Researcher: A phenylalanine sits in a loop of our target, dihydrolipoyl dehydrogenase from Verrucomicrobiota, with the heavy chain of an antibody Fv gathered around it.

The target is: MGVEKAGVKTDERGFVIVDDYGRTNVGNIYAVGDVTGRMQLAHYATSQGLTVAENACKLTLQRFETVVPSVIFTIPEAASVGLTETMAKAEGRDIQIAKFRFGGLGRAVAAAETMGFVKLITDPGTDQLLGAAVVGPHATELIAELTVAVRAEITAKELAGTIHAHPTFSEAWMEAAHAVHGLCVHAPPKKR

The starting Fv is: VH: QVQLQQPGADLVRPGVSVKLSCKASGYDFTYYTLNWVKQRPGQGLEWIGMISPGEGKTRLSQKFKDKATLTVDKSSSTAYMQLSSPTSEDSAVYYCARESLIHKYFDYWGQGTLVTVSA VL: DIVLTQSPASLTVSLGQRATISCRASKSVERNGRNRLEWYQQKPGQPPKLLIYRASFLQSGIPARFSGSGSRTDFTLTINPVEADDVATYYCQQTYDAPLTFGGGTKLEIK

Predicted starting complex, target first:
């Protein structure tokens, strides 16, 4: 699993020790689902993972100097960076949201790893990426692209216009960015 | 709705430290950096510094490094600025302002506290 | 420290006319094609209110007669047409680098 190299504590059965919010003893690392031993049904792990990733992203926004992603070591993995949909809704902040499911992605289908989606949150005025979330295969690696993009104040238009290698899981970001502007290459545009 | 509540006035004797408060409501206090701004009567705005309520980290402008101390009380969602050794030069309105996420502009401001340092 | 110089210090215009306020930065506040420059309005006895962010983007709820332009070191706030409610002092602020400095202000008055 590799979590011990990050200093994360496990119990005698190898399950990651967490609190009721999925927090480990390492501040920016959360765990849910099978690795915790608390909830092992696939449906609950997916839902728990997304919830924990978005909550972890809120905690990382407590820092004023850097954009910091939060990662969740579940199957499927989850990760988040920047503003969450929940935070924006709570404040009445104007945002645009776009999602792209891995089931619409050739690489994911070919790898038989289609559970989950990516999500982008943008500012309607500037088109800047304010936040991102991913649940699915390689989510903890995939979030790095958006961590850079959010930190560099990249727009959804710039992301959509960035050539991604084909076929790759990272194409999901490009597709989600196209969906912000109603230009989706691999799936129908999101109805308003 | 987001609010930053500050006392309207504070009368201060020279040399006696004063602690100004800024109580936040309507949002999660720990998610947003708070900034402090000074405005002397009839003059412009001057940035004092900022604090991350979640980590308690601060950054002060060089001018205020030995004058201001920024703290928070997370349990009451209140930020504080302490002015040490006040002089007449410290007589001003002091604002707290919330920094927007990502863009860092000040989206919500308190009404300000008028500090008067008596001679 | 990035110094912001506003001009004029005071401006008197007639109702319905155009007001133009300048802000000049001592170094570029541009990063990745976006200028970290904001405009605030402050009425007497009130805290500042955000009008424009990133030099040219109108904050939600602000009338379209306010606009911002410029890049790198030279920025302009334009009010057109000027209305009686616009009597205030206007400040630019840079959010490029700490300390987050403000311009000296421009007081707008109506003839």
């Amino acid at each position: 699993m590799g979590v011990e190299k990050a200093g994360v504590k496990t119990d005698e059965r190898g399950f990651v020790i967490v609190d009721d919010y999925g927090r480990t003893n390492v501040g920016n690392i959360y765990a849910v689902g099978d690795v915790t031993g608390r909830m092992q049904l696939a449906h609950y792990a997916t839902s728990q993972g997304l919830t924990v990733a978005e909550n972890a992203c809120k905690l990382t926004l407590q820092r004023f100097e850097t954009v910091v992603p939060s990662v969740i070591f579940t199957i499927p993995e989850a990760a988040s960076v920047g503003l969450t949909e929940t935070m924006a809704k709570a404040e009445g902040r104007d945002i645009q949201i776009a999602k792209f499911r891995f089931g619409g992605l050739g690489r994911a289908v070919a790898a038989a790893e289609t559970m989950g989606f990516v999500k982008l949150i943008t500012d309607p005025g500037t088109d800047q990426l304010l936040g991102a979330a991913v649940v699915g295969p390689h989510a903890t690696e995939l979030i790095a692209e958006l961590t850079v993009a959010v930190r560099a104040e990249i727009t959804a238009k710039e992301l959509a216009g960035t050539i991604h290698a084909h076929p790759t899981f990272s194409e999901a970001w490009m597709e989600a960015a196209h969906a912000v502007h109603g230009l989706c290459v691999h799936a129908p545009p999101k109805k308003r | 709705q987001v609010q930053l509540q500050q006392p309207g006035a504070d009368l201060v004797r020279p040399g006696v430290s004063v602690k100004l408060s800024c109580k936040a409501s309507g949002y999660d206090f720990t998610y947003y950096t708070l900034n402090w701004v000074k405005q002397r009567p009839g003059q412009g705005l001057e940035w004092i510094g900022m604090i991350s309520p979640g980590e308690g980290k601060t950054r002060l402008s060089q001018k205020f490094k030995d004058k201001a101390t920024l703290t928070v009380d997370k349990s009451s969602s209140t930020a504080y600025m302490q002015l040490s050794s006040p002089t007449s030069e410290d007589s001003a309105v002091y604002y707290c302002a919330r920094e927007s996420l990502i863009h860092k502009y000040f989206d919500y401001w308190g009404q300000g506290t008028l500090v008067t340092v008596s001679a | 420290d990035i110094v912001l110089t506003q001009s004029p210090a005071s401006l008197t215009v007639s109702l319905g006319q155009r007001a133009t306020i300048s802000c000049r930065a001592s170094k570029s506040v541009e990063r990745n094609g976006r200028n970290r420059l904001e405009w605030y309005q402050q009425k007497p006895g009130q805290p500042p209110k955000l009008l424009i962010y990133r030099a040219s983007f109108l904050q939600s709820g602000i009338p379209a007669r306010f606009s911002g332009s410029g890049s790198r070191t030279d920025f302009t706030l334009t009010i057109n047409p000027v209305e009686a409610d616009d009597v205030a002092t206007y400040y630019c602020q840079q959010t490029y680098d700490a300390p987050l400095t403000f311009g000296g202000g421009t007081k707008l008055e109506i003839k």

Modeller: That is target Phe64. All structures and binding changes here are computed, not measured. Numbering runs sequentially along each chain. Antibody residues are marked heavy or light, and the rest belong to the target.

Researcher: Does light A98L bring about stronger binding than the starting design has?

Modeller: Yes, stronger binding is predicted, and this variant becomes the incumbent. The CDR-L3 alanine has no lasting contact, whereas leucine lies against Leu61 and Arg63. The added nonpolar contact probably helps, though the pose also shifts and heavy Glu99 gains a salt bridge to Arg63.

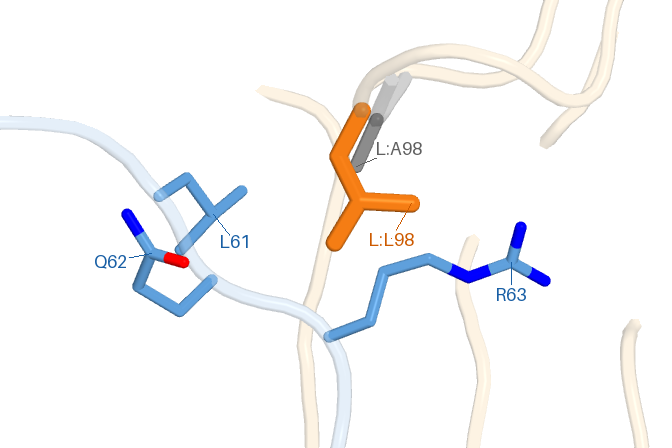
Light A98L near target Leu61, Gln62 and Arg63, with the old binder laid onto the new pose, the old side chain gray, the new one orange and target residues blue. In every panel, a dashed line is a polar contact in that particular model; some don't hold up in repeat predictions, and the text doesn't count them.

Researcher: What does heavy L101F/light F57Y do to affinity?

Modeller: It lowers predicted affinity, so both swaps are dropped. Heavy Phe101 keeps the leucine's contact with Leu83 and adds Thr66, Gly82 and Met87. Light Tyr57 rests on Gly125 and Thr126, as the phenylalanine does. These contacts don't explain the loss.

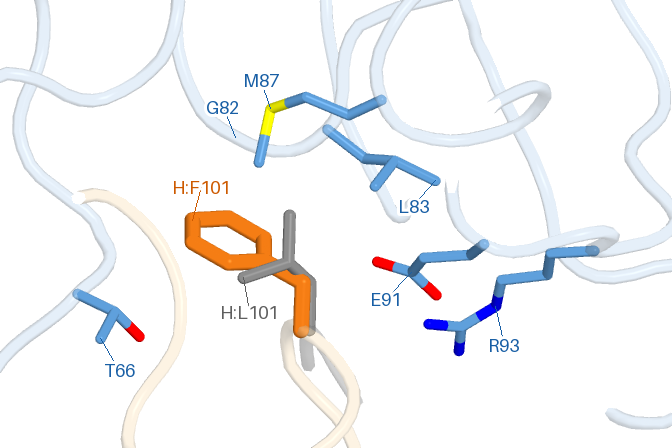
Heavy L101F with target Thr66, Gly82, Leu83, Met87, Glu91 and Arg93.

Researcher: Does heavy K104E compromise recognition?

Modeller: No, modelled recognition is essentially unaffected, and the incumbent stays. The CDR-H3 lysine puts a positive charge beside Arg63, and glutamate makes a salt bridge there instead. However, light Arg36 now lies near Arg63 and heavy His103 loses its hydrogen bond to Arg93, perhaps offsetting the benefit.

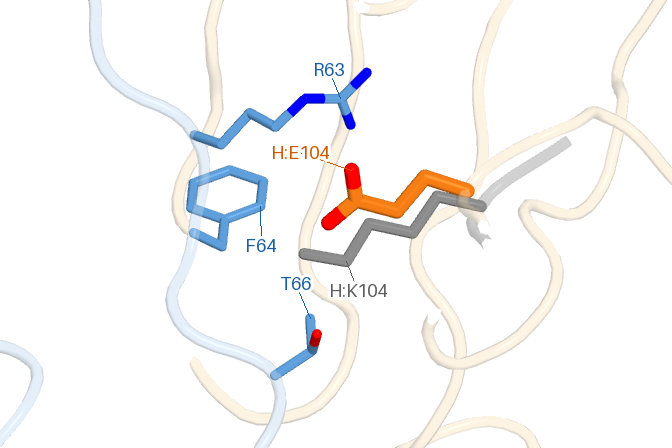
Heavy K104E with target Arg63, Phe64 and Thr66.

Researcher: True or false: heavy H103L costs some binding.

Modeller: False; the predicted gain is large, making this the incumbent. The CDR-H3 histidine hydrogen-bonds to Arg93, Thr126 and Gln128. Leucine gives up those bonds, still fits against Asp123 and Gln128, and reaches Leu130 on a strand. Hydrophobic contact seems worth more here than polar bonds that must compete with water.

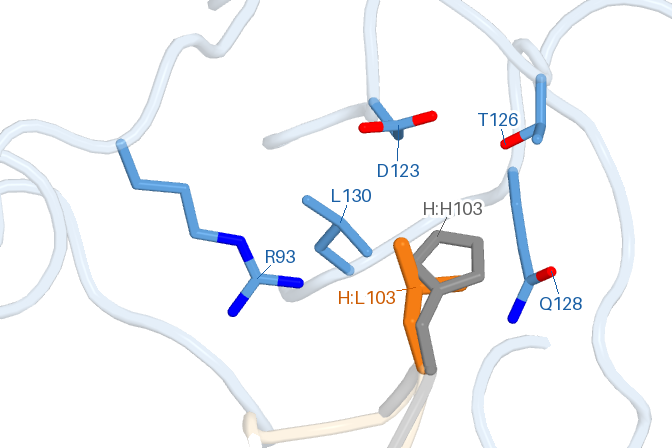
Heavy H103L with target Arg93, Asp123, Thr126, Gln128 and Leu130.

Researcher: Describe how heavy K104P/light L100Y binds compared with the incumbent.

Modeller: Far more weakly, by prediction, so it is set aside. Proline still touches Arg63, and the CDR-L3 tyrosine hydrogen-bonds to that arginine, which leucine only grazes. But hydrogen bonds from light Thr95 to Arg63 and light Asn32 to Ala152 disappear. Proline may distort its loop or tyrosine may crowd the site; the pair can't tell us which.

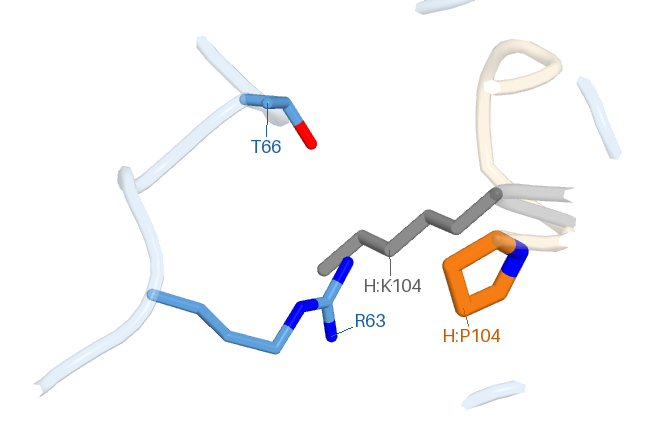
Heavy K104P with target Arg63 and Thr66.

Researcher: Does light R36K/F57D strengthen binding?

Modeller: No, predicted binding weakens greatly, and the incumbent stands. Light Arg36 normally pairs with Glu153, while light Phe57 covers Gly125 and Thr126. The variant can't be placed reliably on the target, so its contacts are unknown. Lysine's shorter reach and the loss of the aromatic ring are both plausible causes.

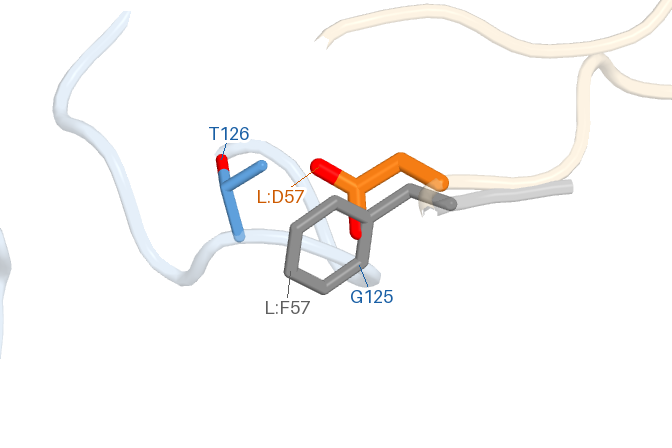
Light F57D near target Gly125 and Thr126, with the variant laid onto the earlier design's pose.

Researcher: What does light S60E do to affinity?

Modeller: It sharply lowers computed affinity, so serine stays. That CDR-L2 serine just brushes Asp94, whereas glutamate presses its negative charge against the aspartate. Repulsion is the likely cause. The pose shifts too, and heavy Ile102 loses contact with Val150.

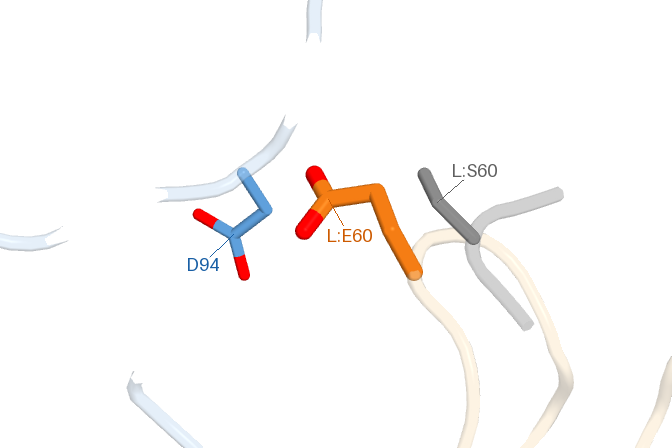
Light S60E with target Asp94.

Researcher: Does light N32D/T95N compromise recognition?

Modeller: No, predicted recognition is about the same, and neither swap is kept. Light Asn32 hydrogen-bonds to the backbone of Ala152, and the backbone of light Thr95 to Arg63. Their replacements only skim those partners, suggesting that neither bond is essential.

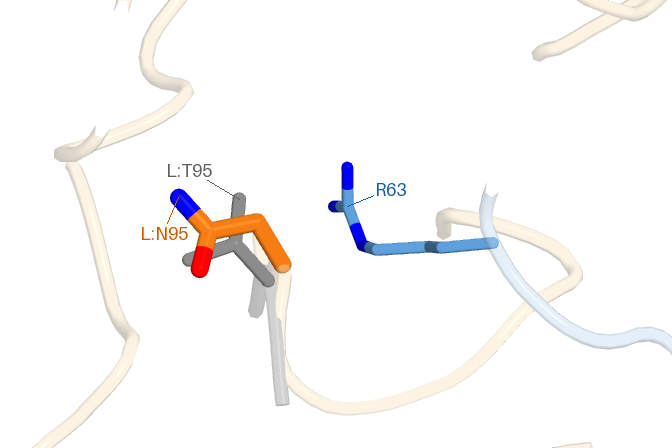
Light T95N with target Arg63.

Researcher: True or false: heavy L101F alone costs binding.

Modeller: False; predicted binding is retained without a gain, so leucine stays. Both residues touch Leu83 and bond to Arg93 through their backbone, and the ring's added contact with Gly82 and Met87 apparently buys little. This casts suspicion on light F57Y in the earlier pair, although the incumbent has changed since.

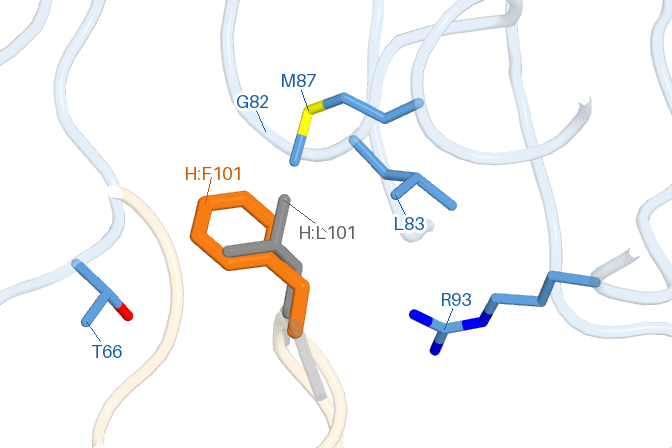
Heavy L101F with target Thr66, Gly82, Leu83, Met87 and Arg93.

Researcher: How does heavy K104D bind compared with the incumbent?

Modeller: About equally in the prediction, so it isn't adopted. Like glutamate, aspartate replaces the lysine's like-charge contact with a salt bridge to Arg63, and light Asn32 gains a hydrogen bond to Glu153. The cost of stripping water from the charges may cancel their attraction.

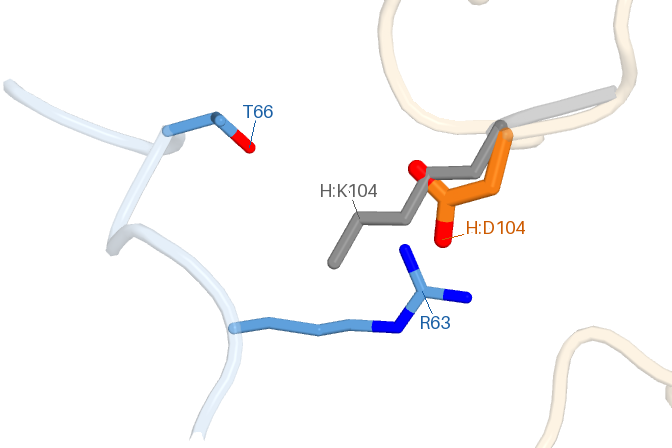
Heavy K104D with target Arg63 and Thr66.

Researcher: Does heavy S100G give stronger binding?

Modeller: No, modelled binding weakens, and serine remains. It has only a glancing contact with Arg93, and glycine has no stable contact at all. Next door, however, heavy Leu101 loses its backbone hydrogen bond to Arg93. Glycine's flexibility may let CDR-H3 settle into a less useful shape.

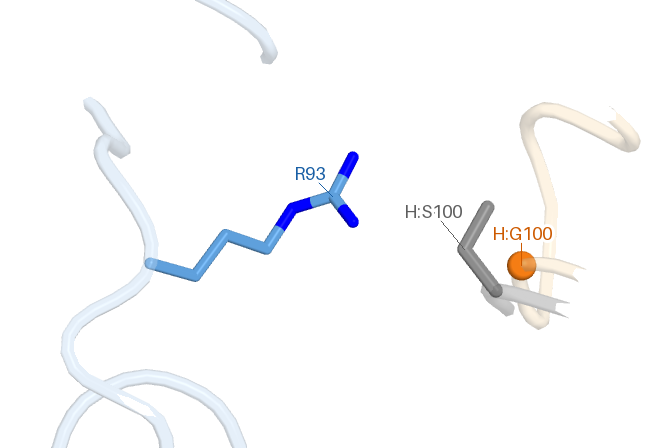
Heavy S100G with target Arg93.

Researcher: What does heavy S52Y/L101F do to affinity?

Modeller: Nothing meaningful; predicted affinity holds steady, and the incumbent is unchanged. The CDR-H2 tyrosine keeps serine's contact with Phe64 and extends to Thr66, while heavy Phe101 again adds Gly82 and Met87. There appears to be room for both rings, but little reward.

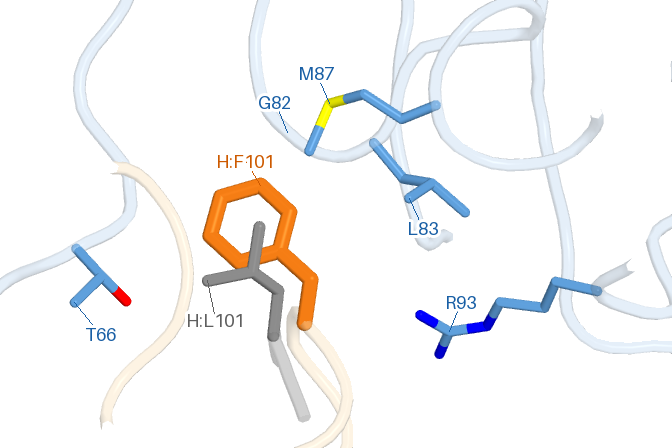
Heavy L101F with target Thr66, Gly82, Leu83, Met87 and Arg93.

Researcher: Does heavy K57E/K104E compromise recognition?

Modeller: No, predicted recognition improves, and this variant becomes the incumbent. In CDR-H2, heavy Lys57 leans on Phe64 and the helix residue Gln48; glutamate stays against Phe64 and hydrogen-bonds to Gln48. Heavy Glu104 again forms a salt bridge with Arg63. Less positive charge around this loop may help. Still, heavy K104E alone is neutral on an earlier incumbent and heavy K57E is untested alone, so the credit goes to the pair.

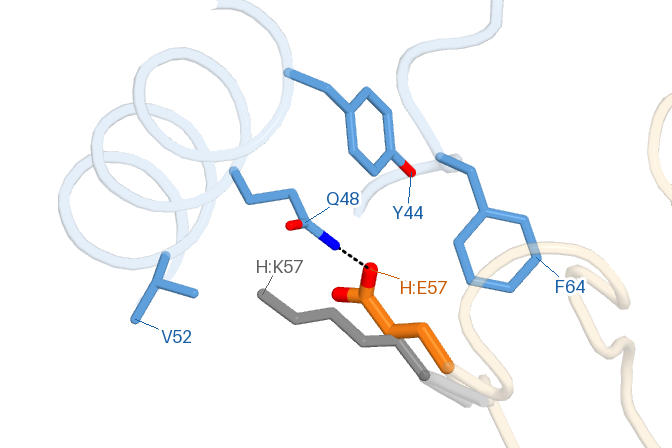
Heavy K57E with target Tyr44, Gln48, Val52 and Phe64.

Researcher: True or false: light R54E costs binding.

Modeller: True, the predicted loss is large, so arginine stays. This CDR-L2 residue lies against Thr126 and forms a salt bridge with Glu153. Glutamate loses the bridge and scarcely reaches Thr126 or Gln128. This acidic spot probably needs a positive partner.

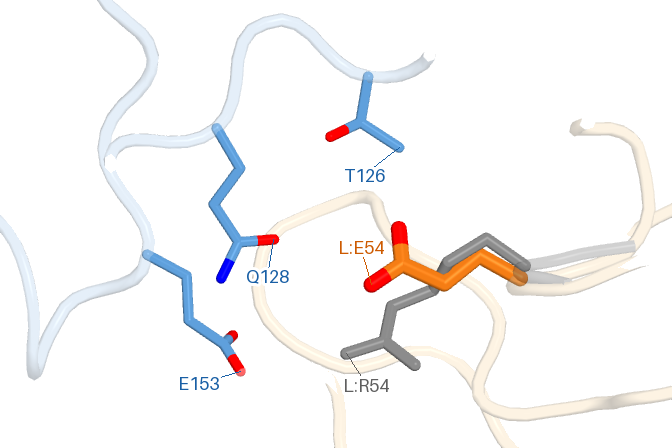
Light R54E with target Thr126, Gln128 and Glu153.

Researcher: Which design comes out best overall?

Modeller: The one carrying light A98L and heavy K57E/H103L/K104E. It is predicted to bind far better than the start, and its interface is modelled with confidence.

Its sequence is: VH: QVQLQQPGADLVRPGVSVKLSCKASGYDFTYYTLNWVKQRPGQGLEWIGMISPGEGETRLSQKFKDKATLTVDKSSSTAYMQLSSPTSEDSAVYYCARESLILEYFDYWGQGTLVTVSA VL: DIVLTQSPASLTVSLGQRATISCRASKSVERNGRNRLEWYQQKPGQPPKLLIYRASFLQSGIPARFSGSGSRTDFTLTINPVEADDVATYYCQQTYDLPLTFGGGTKLEIK

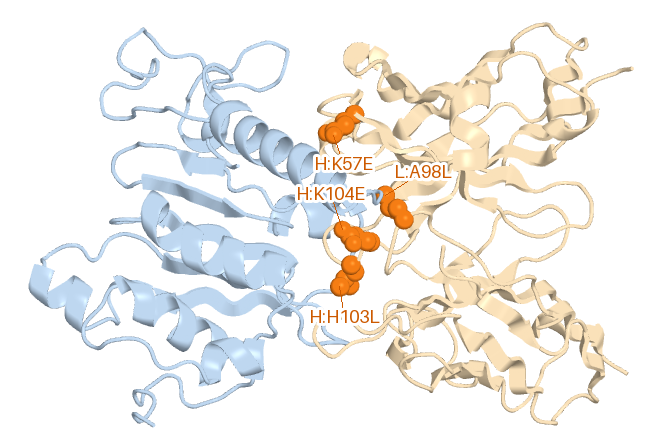
The whole final complex, with the target pale blue, the binder pale orange and side chains that differ from the start as orange spheres.

Researcher: What does this target want from a binder?

Modeller: The predictions favor hydrophobic side chains that reach its leucines, above all heavy Leu103 on Leu130, and also light Leu98 on Leu61. They favor heavy Glu57 and Glu104 together, facing Gln48 and Arg63, and a positive light Arg54 opposite Glu153. Light Arg36 and Phe57 look worth keeping, though they are only replaced alongside other swaps. Phe64 stays enclosed by heavy Thr33 and CDR-H2.

They argue against an acid at light 54 or 60, glycine at heavy 100, and proline at heavy 104 combined with tyrosine at light 100. Extra aromatic bulk at heavy 52 and 101, or an acid at heavy 104 alone, brings no predicted gain.